The target, an SCP2 domain-containing protein: MATIEECRAALEKLSDNMQHAEGDVRTAAALDRSVSCHITDLDVTFAGRLQGGRIHVHDTIQGPPSEKAQIRLAMTGDDLVALVGGELHFAKAWGSGRVKLHAGVRDLLVLRKLL

The starting nanobody: QVQLVESGGGLVQPGGSLRLSCVDSRSTSIILMMNWYRQAPGKERELVAALVGDDRRDYADSVKGRFTISRDNAKNTVYLQMRDLKPEDTAVYYCNLWIAGRGPDDPWGQGTQVTVSS

This is the structural model for those sequences.
Amino acid sequence: MATIEECRAALEKLSDNMQHAEGDVRTAAALDRSVSCHITDLDVTFAGRLQGGRIHVHDTIQGPPSEKAQIRLAMTGDDLVALVGGELHFAKAWGSGRVKLHAGVRDLLVLRKLL
Amino acid sequence: QVQLVESGGGLVQPGGSLRLSCVDSRSTSIILMMNWYRQAPGKERELVAALVGDDRRDYADSVKGRFTISRDNAKNTVYLQMRDLKPEDTAVYYCNLWIAGRGPDDPWGQGTQVTVSS
């Protein structure tokens, strides 16, 4: 089971990976959204902001998200680590229900290009 | 090979109705999101309607209340029901699917022409 510190490191790596993603970097840079990632097995929420293709975590909250972020993710800590390590493909994980994602329709079209 | 086939377009008078269909030949794939776009001559392709999963629908303001996106899972088909059509709806209509395990670069289909004219 991944630790809180491993999950925090994984989010930093995800942010780095997004900066090197193929696709339309201008489109990614245009998003400015609040984000949350609920780590379901640790019951911890990382809250932050997606801006300029980077994820800036500004809070770590015990339990589920306290505020409704514009982009909301939920997954286990092991799945977060697997996603950023390239062992788990995001679209497959979302389609199978391993990862929960809620975002606006136009944001989903942008996020598709990053993932 | 992957193919999306749009159909159901045609020539109609203002106020008329059409139902567009989009068929994906791959019957076992999980479809995360279904979209209809349109492109009028000399204009950029614009999103008209989207269906996320089975239950969340979104529409361009210009078509709200007139267009309805839906799917038939048994036939692996996505529909766009268009009512109260206006001349400004004249365009080639394209469907686009976000399918689990596939990248964002899937080619567009041929589209289906909708012409609204007296």

The site comprised two helical stretches of the target and the residues between them. It offered a hydrophobic surface of Ala91, Trp94, Val105, Leu108 and Leu109, accompanied by the basic side chains of Lys92, Arg106 and Arg112. All structures and binding effects were computed from modelled interfaces, not measured. Numbering is sequential along each chain, without an antibody scheme. Every replaced residue belonged to the nanobody, and every partner it touched belonged to the target.

The first trial put isoleucine in place of Val52, a CDR2 residue resting on Leu108. Predicted affinity was essentially unchanged, and the starting design remained the baseline, the best design so far. Isoleucine reached Trp94 as well as Leu108, but the extra contact brought no evident benefit.

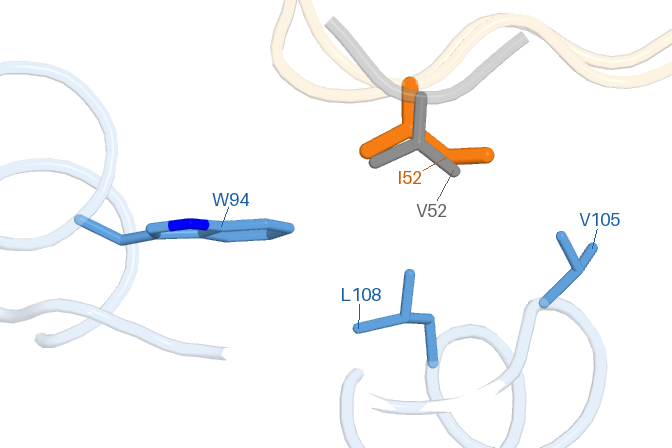
Isoleucine (orange) in place of Val52 (gray), with target Trp94, Val105 and Leu108 in blue. These views use one predicted model apiece and draw its polar contacts as dashes; the text follows the consensus of the predictions, so the two can differ.

Next came methionine in place of Ala50, which lay against Val105 from CDR2. This made for a worse predicted binder and was discarded. The complex could not be modelled reliably; possibly a space that suited a methyl group was too tight for a long side chain.

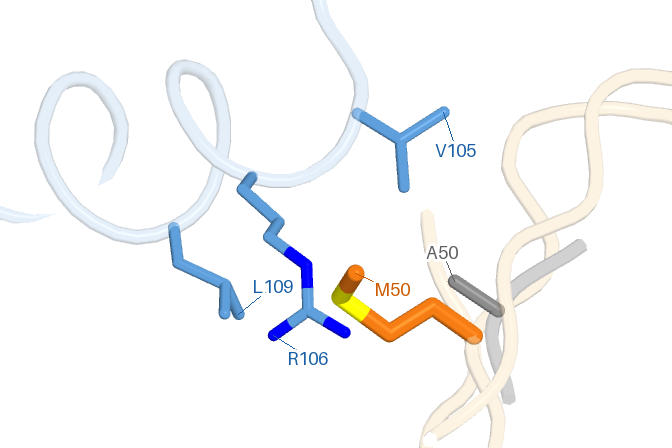
Methionine in place of Ala50, with target Val105, Arg106 and Leu109.

The third trial combined tryptophan in place of Gly53 in CDR2, which had no lasting contact, with serine in place of Gly101 in CDR3, which grazed Ala91 and Lys92. Predicted binding improved, and the pair entered the baseline. Trp53 packed against the target's Trp94, whereas Ser101 had no regular partner. The target's Arg106 gained a salt bridge from Asp58 and a hydrogen bond from the Tyr59 backbone, although the nanobody's Gly103 lost its bond to Arg112. Added aromatic packing was a plausible cause, but neither replacement was tried alone.

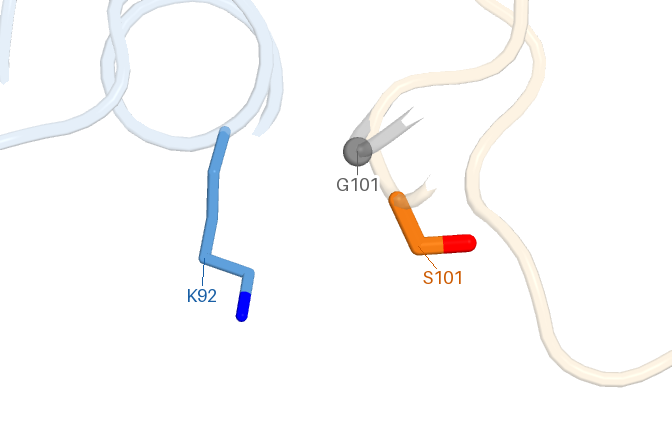
Serine in place of Gly101, with target Lys92.

Glycine then returned in place of both Trp53 and Ser101, along with valine in place of Ile31 and proline in place of Trp98. Ile31 had no consistent partner, while Trp98 in CDR3 spanned Ala91, Trp94 and Arg112. The set was predicted to lower binding sharply and was dropped. No dependable structure emerged, but removing two indole rings probably stripped away much of the packing around Trp94.

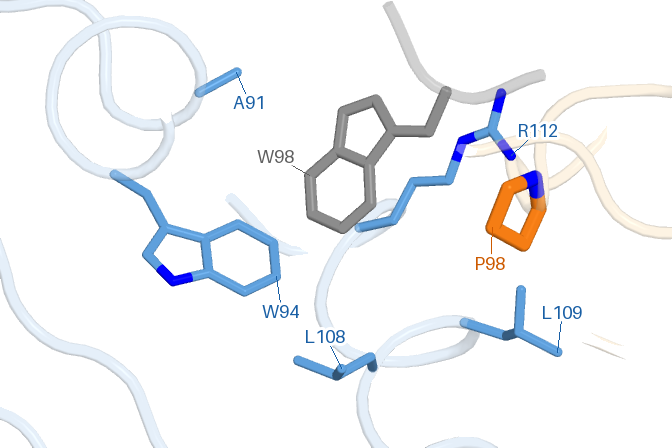
Proline in place of Trp98, laid onto the earlier pose, with target Ala91, Trp94 and Arg112.

The fifth trial placed tyrosine, glutamate, phenylalanine and glutamate in place of Arg57, Asp58, Leu97 and Asp106, respectively. Arg57 had been unengaged, Asp58 had met Val105 and paired with Arg106, and the Leu97 backbone and Asp106 carboxylate had held Arg112. Computed affinity was about the same, so the baseline stood. Glu58 kept the salt bridge and Phe97 the backbone bond, while Tyr57 and Glu106 only brushed the target. Preserving those two interactions may explain the tolerance.

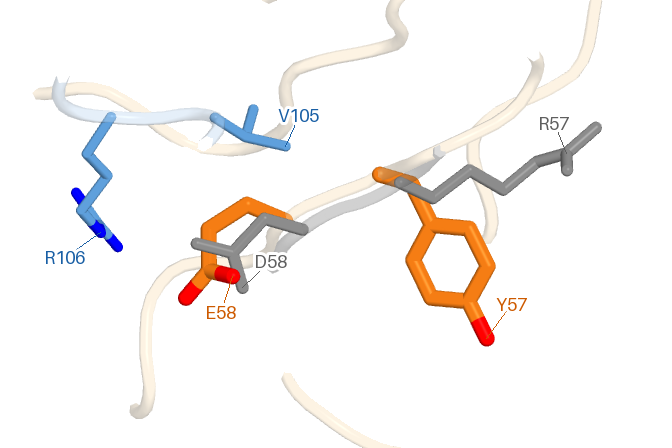
Glutamate in place of Asp58 and tyrosine in place of Arg57, with target Val105 and Arg106.

CDR1 next received phenylalanine in place of both Leu32 and Asn35 and tyrosine in place of Met33, alongside serine in place of Asp106 in CDR3. Leu32 had covered Ala91 and Trp94, Met33 had covered Leu108 and Leu109, and Asn35 had grazed Leu109 and Arg112. The result was a far worse predicted binder, which was rejected. Its placement was uncertain; three new rings may have overcrowded the interface.

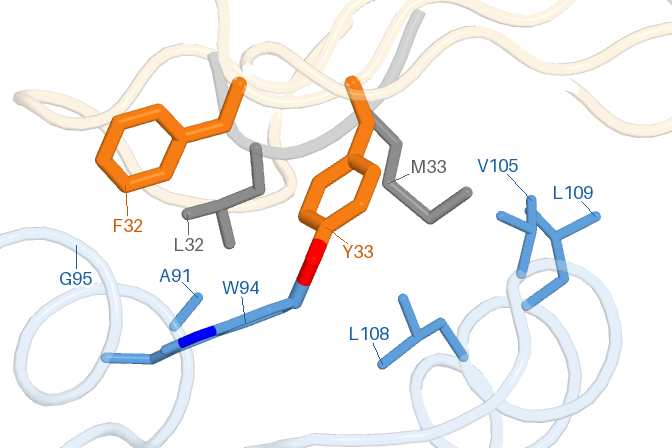
Tyrosine in place of Met33 and phenylalanine in place of Leu32, with target Ala91, Trp94, Leu108 and Leu109.

The seventh trial, in CDR3, put leucine in place of Pro104, which skimmed Arg112 and Lys113, and proline in place of Asp106, the salt-bridge partner of Arg112. Modelled binding held level, and the baseline was retained. Neither new residue engaged the target, but the nanobody's Asp105 took over the bridge, suggesting that neighboring acids could substitute for each other.

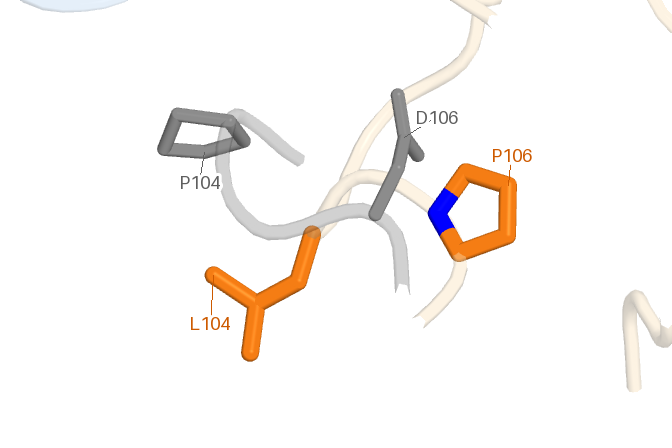
Leucine in place of Pro104 and proline in place of Asp106, with the old binder laid onto the new pose.

The next variant carried isoleucine in place of Leu32, tryptophan in place of Asn35, and phenylalanine in place of both Val52 and Trp98. All but Asn35 had packed against Trp94. These replacements were expected to lower binding greatly and were not kept. No trustworthy complex was obtained. Since every new residue was hydrophobic, a poor fit in shape seemed likely.

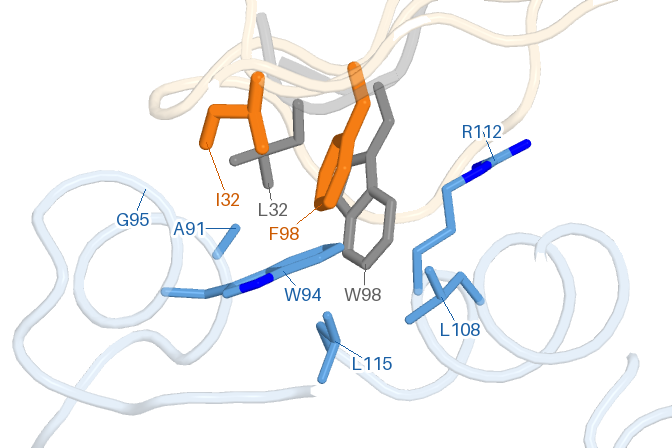
Phenylalanine in place of Trp98 and isoleucine in place of Leu32, with target Ala91, Trp94, Leu108 and Arg112.

The ninth trial introduced glycine in place of both Asp55, which had no steady partner, and Pro104, at the fringe of Arg112 and Lys113. Predicted affinity hardly moved, leaving the baseline as it was. Gly55 stayed free and Gly104 grazed Arg112, consistent with both positions being peripheral.

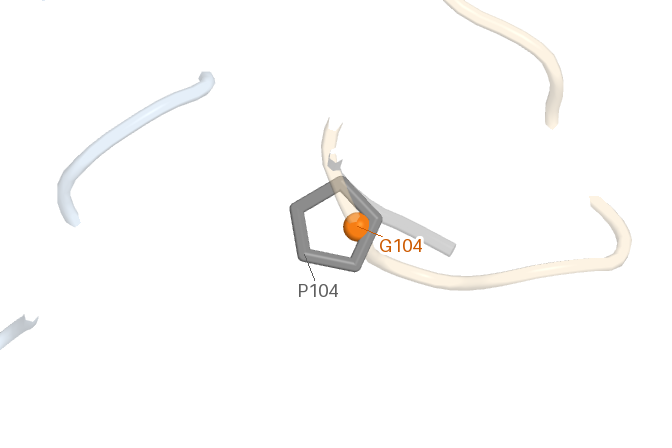
Glycine in place of Pro104, with no target residue near enough to draw.

Serine in place of Leu32 was then combined with glycine in place of Arg56 and threonine in place of both Asp58 and Asp106. Leu32 had rested on Ala91 and Trp94, Arg56 had hydrogen-bonded to the Ala103 backbone, and the aspartates had paired with Arg106 and Arg112. This made for a much poorer predicted binder, and it was set aside. Its binding mode was unresolved, but losing hydrophobic packing and several polar anchors together was the likely cost.

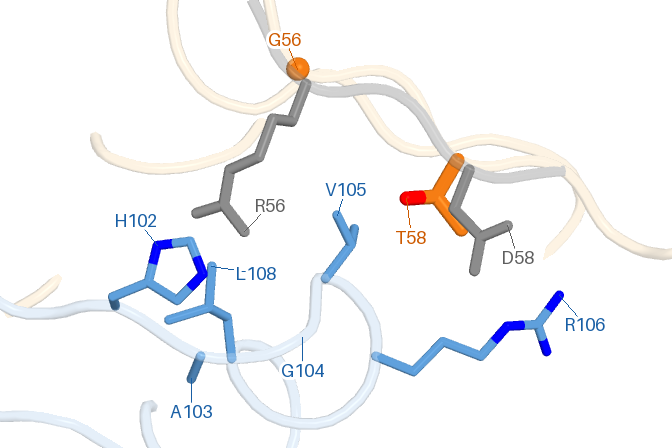
Threonine in place of Asp58 and glycine in place of Arg56, laid onto the earlier pose, with target Ala103, Val105 and Arg106.

The eleventh trial put valine in place of Arg56, the partner of Ala103, and aspartate in place of Ala100, which sat against Ala91. Computed binding fell steeply, and the baseline stayed. The models settled on no clear arrangement. Valine's side chain could not donate a hydrogen bond, and a carboxylate beside Ala91 may have been costly to desolvate; either could have been responsible.

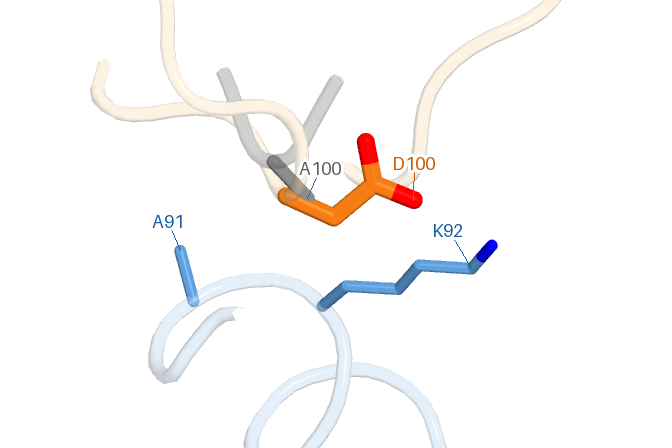
Aspartate in place of Ala100, with target Ala91 and Lys92.

Glutamate was next tried in place of Arg102, a CDR3 residue in light contact with His89. It was predicted to raise binding and joined the baseline. Glu102 packed against His89 and Lys92 and formed a salt bridge with the lysine, while the nanobody's Asp105 paired with Arg112. The charge reversal probably turned repulsion near Lys92 into attraction.

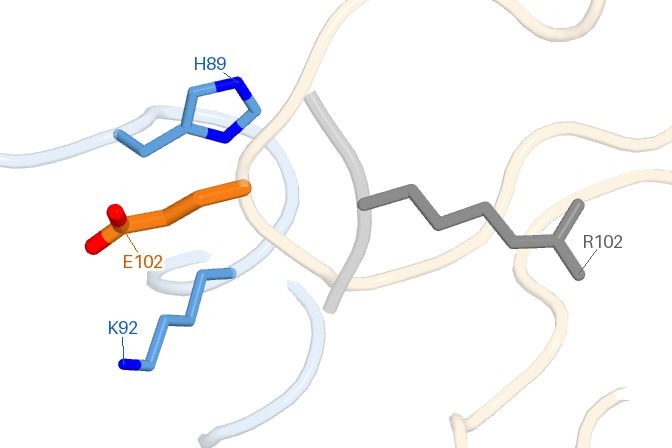
Glutamate in place of Arg102, with target His89 and Lys92 and the old binder laid onto the new pose.

The thirteenth trial brought arginine in place of both Trp53 and Glu102, glycine in place of the unengaged Asp55, and glutamate in place of Asp105. Trp53 had touched Trp94, while Glu102 and Asp105 had bridged to Lys92 and Arg112. Predicted affinity was roughly unchanged, and the baseline held. Both salt bridges disappeared, but Arg53 hydrogen-bonded to the Gly95 backbone. That may have compensated in part, though the contacts did not fully explain the result.

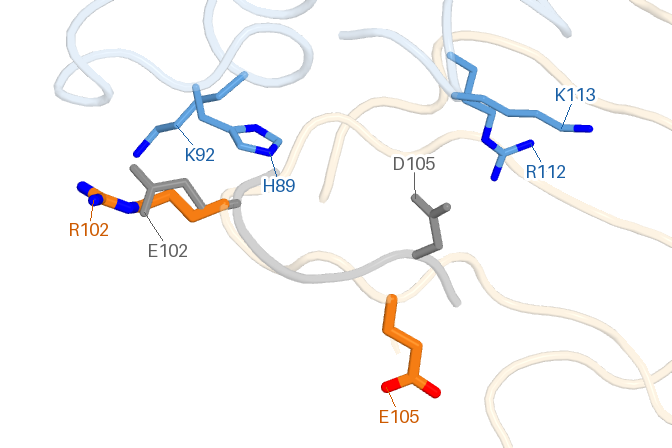
Arginine in place of Glu102 and glutamate in place of Asp105, with target His89, Lys92, Arg112 and Lys113.

Arginine in place of Glu102 was then paired with glutamate in place of Asn96, which hydrogen-bonded to Arg112. The pair made for a far worse modelled binder and was discarded. Glu96 formed a salt bridge with Arg112, but the bridges from nanobody positions 102 and 105 vanished, and Trp98 left Leu108. Since Arg102 had been tolerated in the preceding combination, burying a charge at position 96 was a possible, unproven cause.

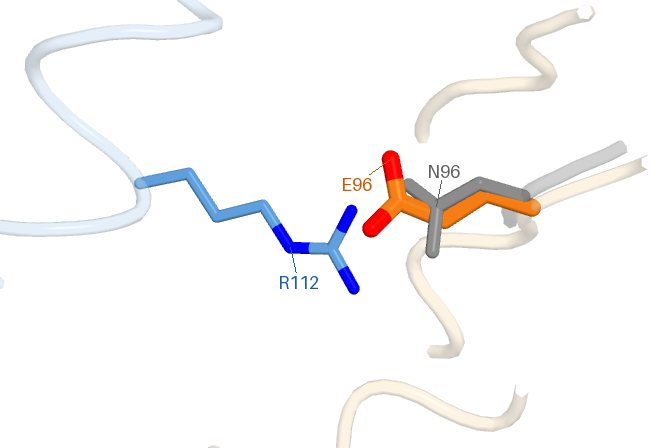
Glutamate in place of Asn96, with target Arg112.

The fifteenth trial used leucine in place of both Met33 and Ile99, threonine in place of Arg57, and glycine in place of Pro104. Met33 had lain across Val105, Leu108 and Leu109, Ile99 had grazed Ala91, and the others had no persistent contact. Predicted binding improved, and all four passed into the baseline. Leu33 packed against Leu108 and Leu109, the other new residues made only glancing contacts, and Trp53 reached Gly95. The target's Arg112 lost its bonds to Leu97 and Asp105. Leucine, less flexible than methionine, may have fitted at a lower entropic cost, but its contribution was not isolated.

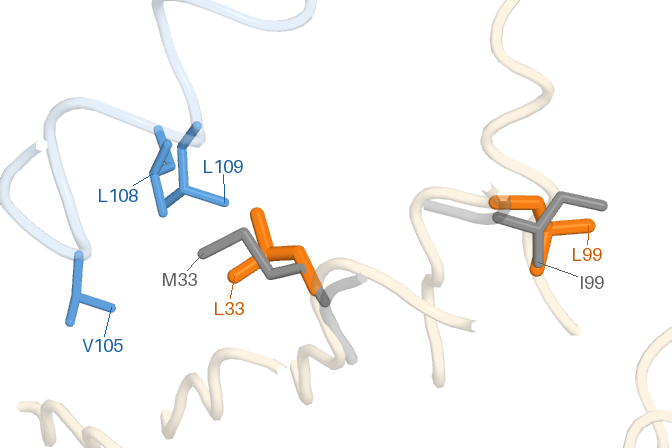
Leucine in place of Met33 and Ile99, with target Val105, Leu108 and Leu109.

Histidine in place of Asn35, which brushed Leu109 and Arg112, came next with leucine in place of Thr57, which brushed Val105. They were predicted to lower binding substantially and were rejected. His35 pressed against Leu109, Leu57 remained marginal, and the nanobody's Arg56 lost its packing on Val105. Limited room at position 35 would fit the earlier results with phenylalanine and tryptophan, although none was tried alone.

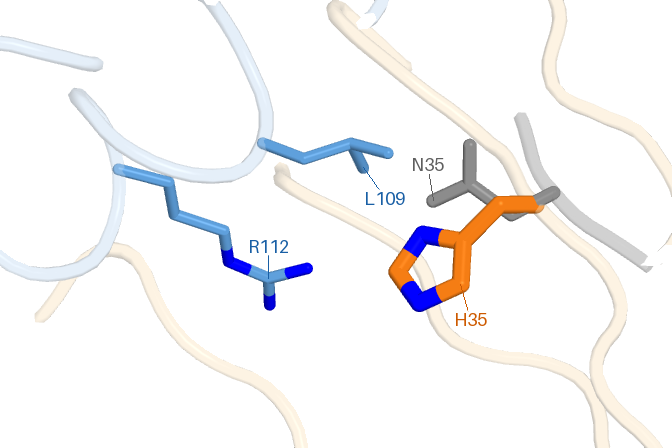
Histidine in place of Asn35, with target Leu109 and Arg112.

The seventeenth trial put methionine in place of Trp53, which covered Trp94 and Gly95, and arginine in place of Glu102, the partner of His89 and Lys92. Computed affinity was reduced, and the baseline stood. Met53 retained only Trp94, and Arg102 disengaged. Unlike Arg53 earlier, methionine offered no hydrogen bond to Gly95, perhaps leaving the lost salt bridge uncompensated.

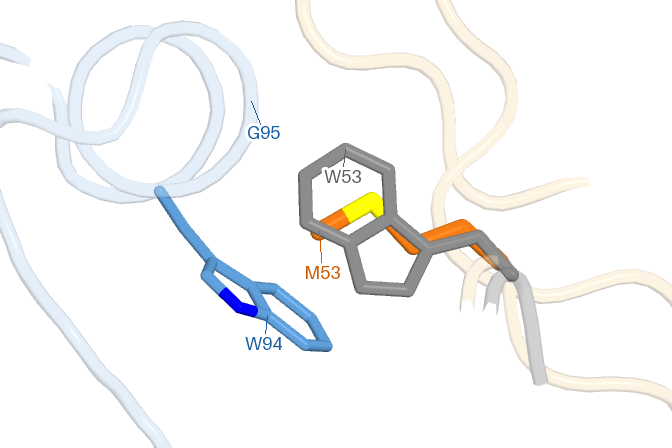
Methionine in place of Trp53, with target Trp94 and Gly95.

Leucine in place of Ile30, which grazed Gly95, was then combined with glutamine in place of Trp98, which contacted Phe90, Ala91, Trp94 and Arg112. This gave a far weaker predicted binder and was not kept. Leu30 settled on Gly95, but Gln98 held only Arg112, and Trp53 came away from Trp94 and Gly95. The indole at position 98 appeared to support packing beyond its own contacts.

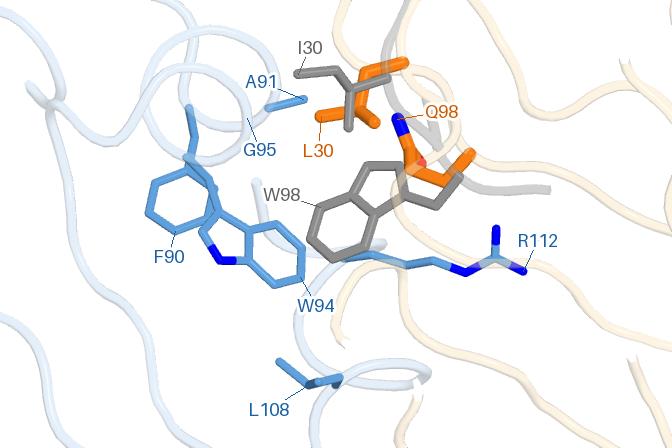
Glutamine in place of Trp98 and leucine in place of Ile30, with target Phe90, Ala91, Trp94, Gly95 and Arg112.

The best design overall came from the fifteenth trial and was predicted to bind far better than the start. It had acquired Leu33, Trp53, Thr57, Leu99, Ser101, Glu102 and Gly104, and its interface was modelled with confidence.

Its sequence: QVQLVESGGGLVQPGGSLRLSCVDSRSTSIILLMNWYRQAPGKERELVAALVWDDRTDYADSVKGRFTISRDNAKNTVYLQMRDLKPEDTAVYYCNLWLASEGGDDPWGQGTQVTVSS

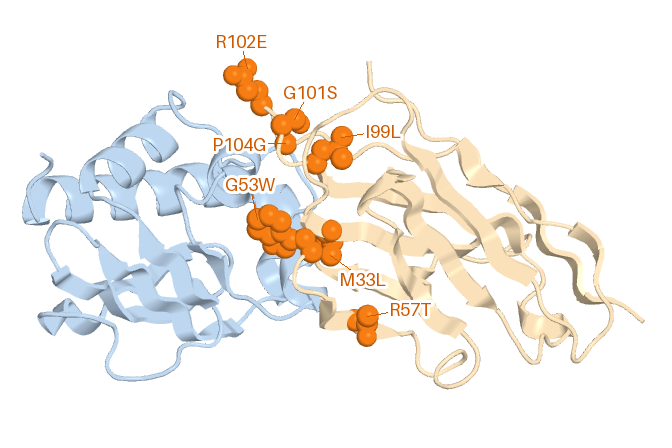
The final complex, with the target pale blue, the nanobody pale orange and the side chains that differ from the start as orange spheres.

The predictions favored a closely fitted hydrophobic center: the nanobody's Leu32, Trp53 and Trp98 around the target's Trp94, and its aliphatic Leu33, Leu47 and Val52 over the target's Val105, Leu108 and Leu109. Around that center they favored acids at nanobody positions 58 and 102, facing Arg106 and Lys92, with hydrogen bonds from Arg56 to the Ala103 backbone and from a neutral Asn96 to Arg112. Nanobody positions 55 and 104 to 106 tolerated some variation. The predictions disfavored methionine in place of the small Ala50 and, on the evidence of combined replacements, rings at position 35, a negative charge at 96 or 100, and the loss of Leu32, Arg56 or Trp98.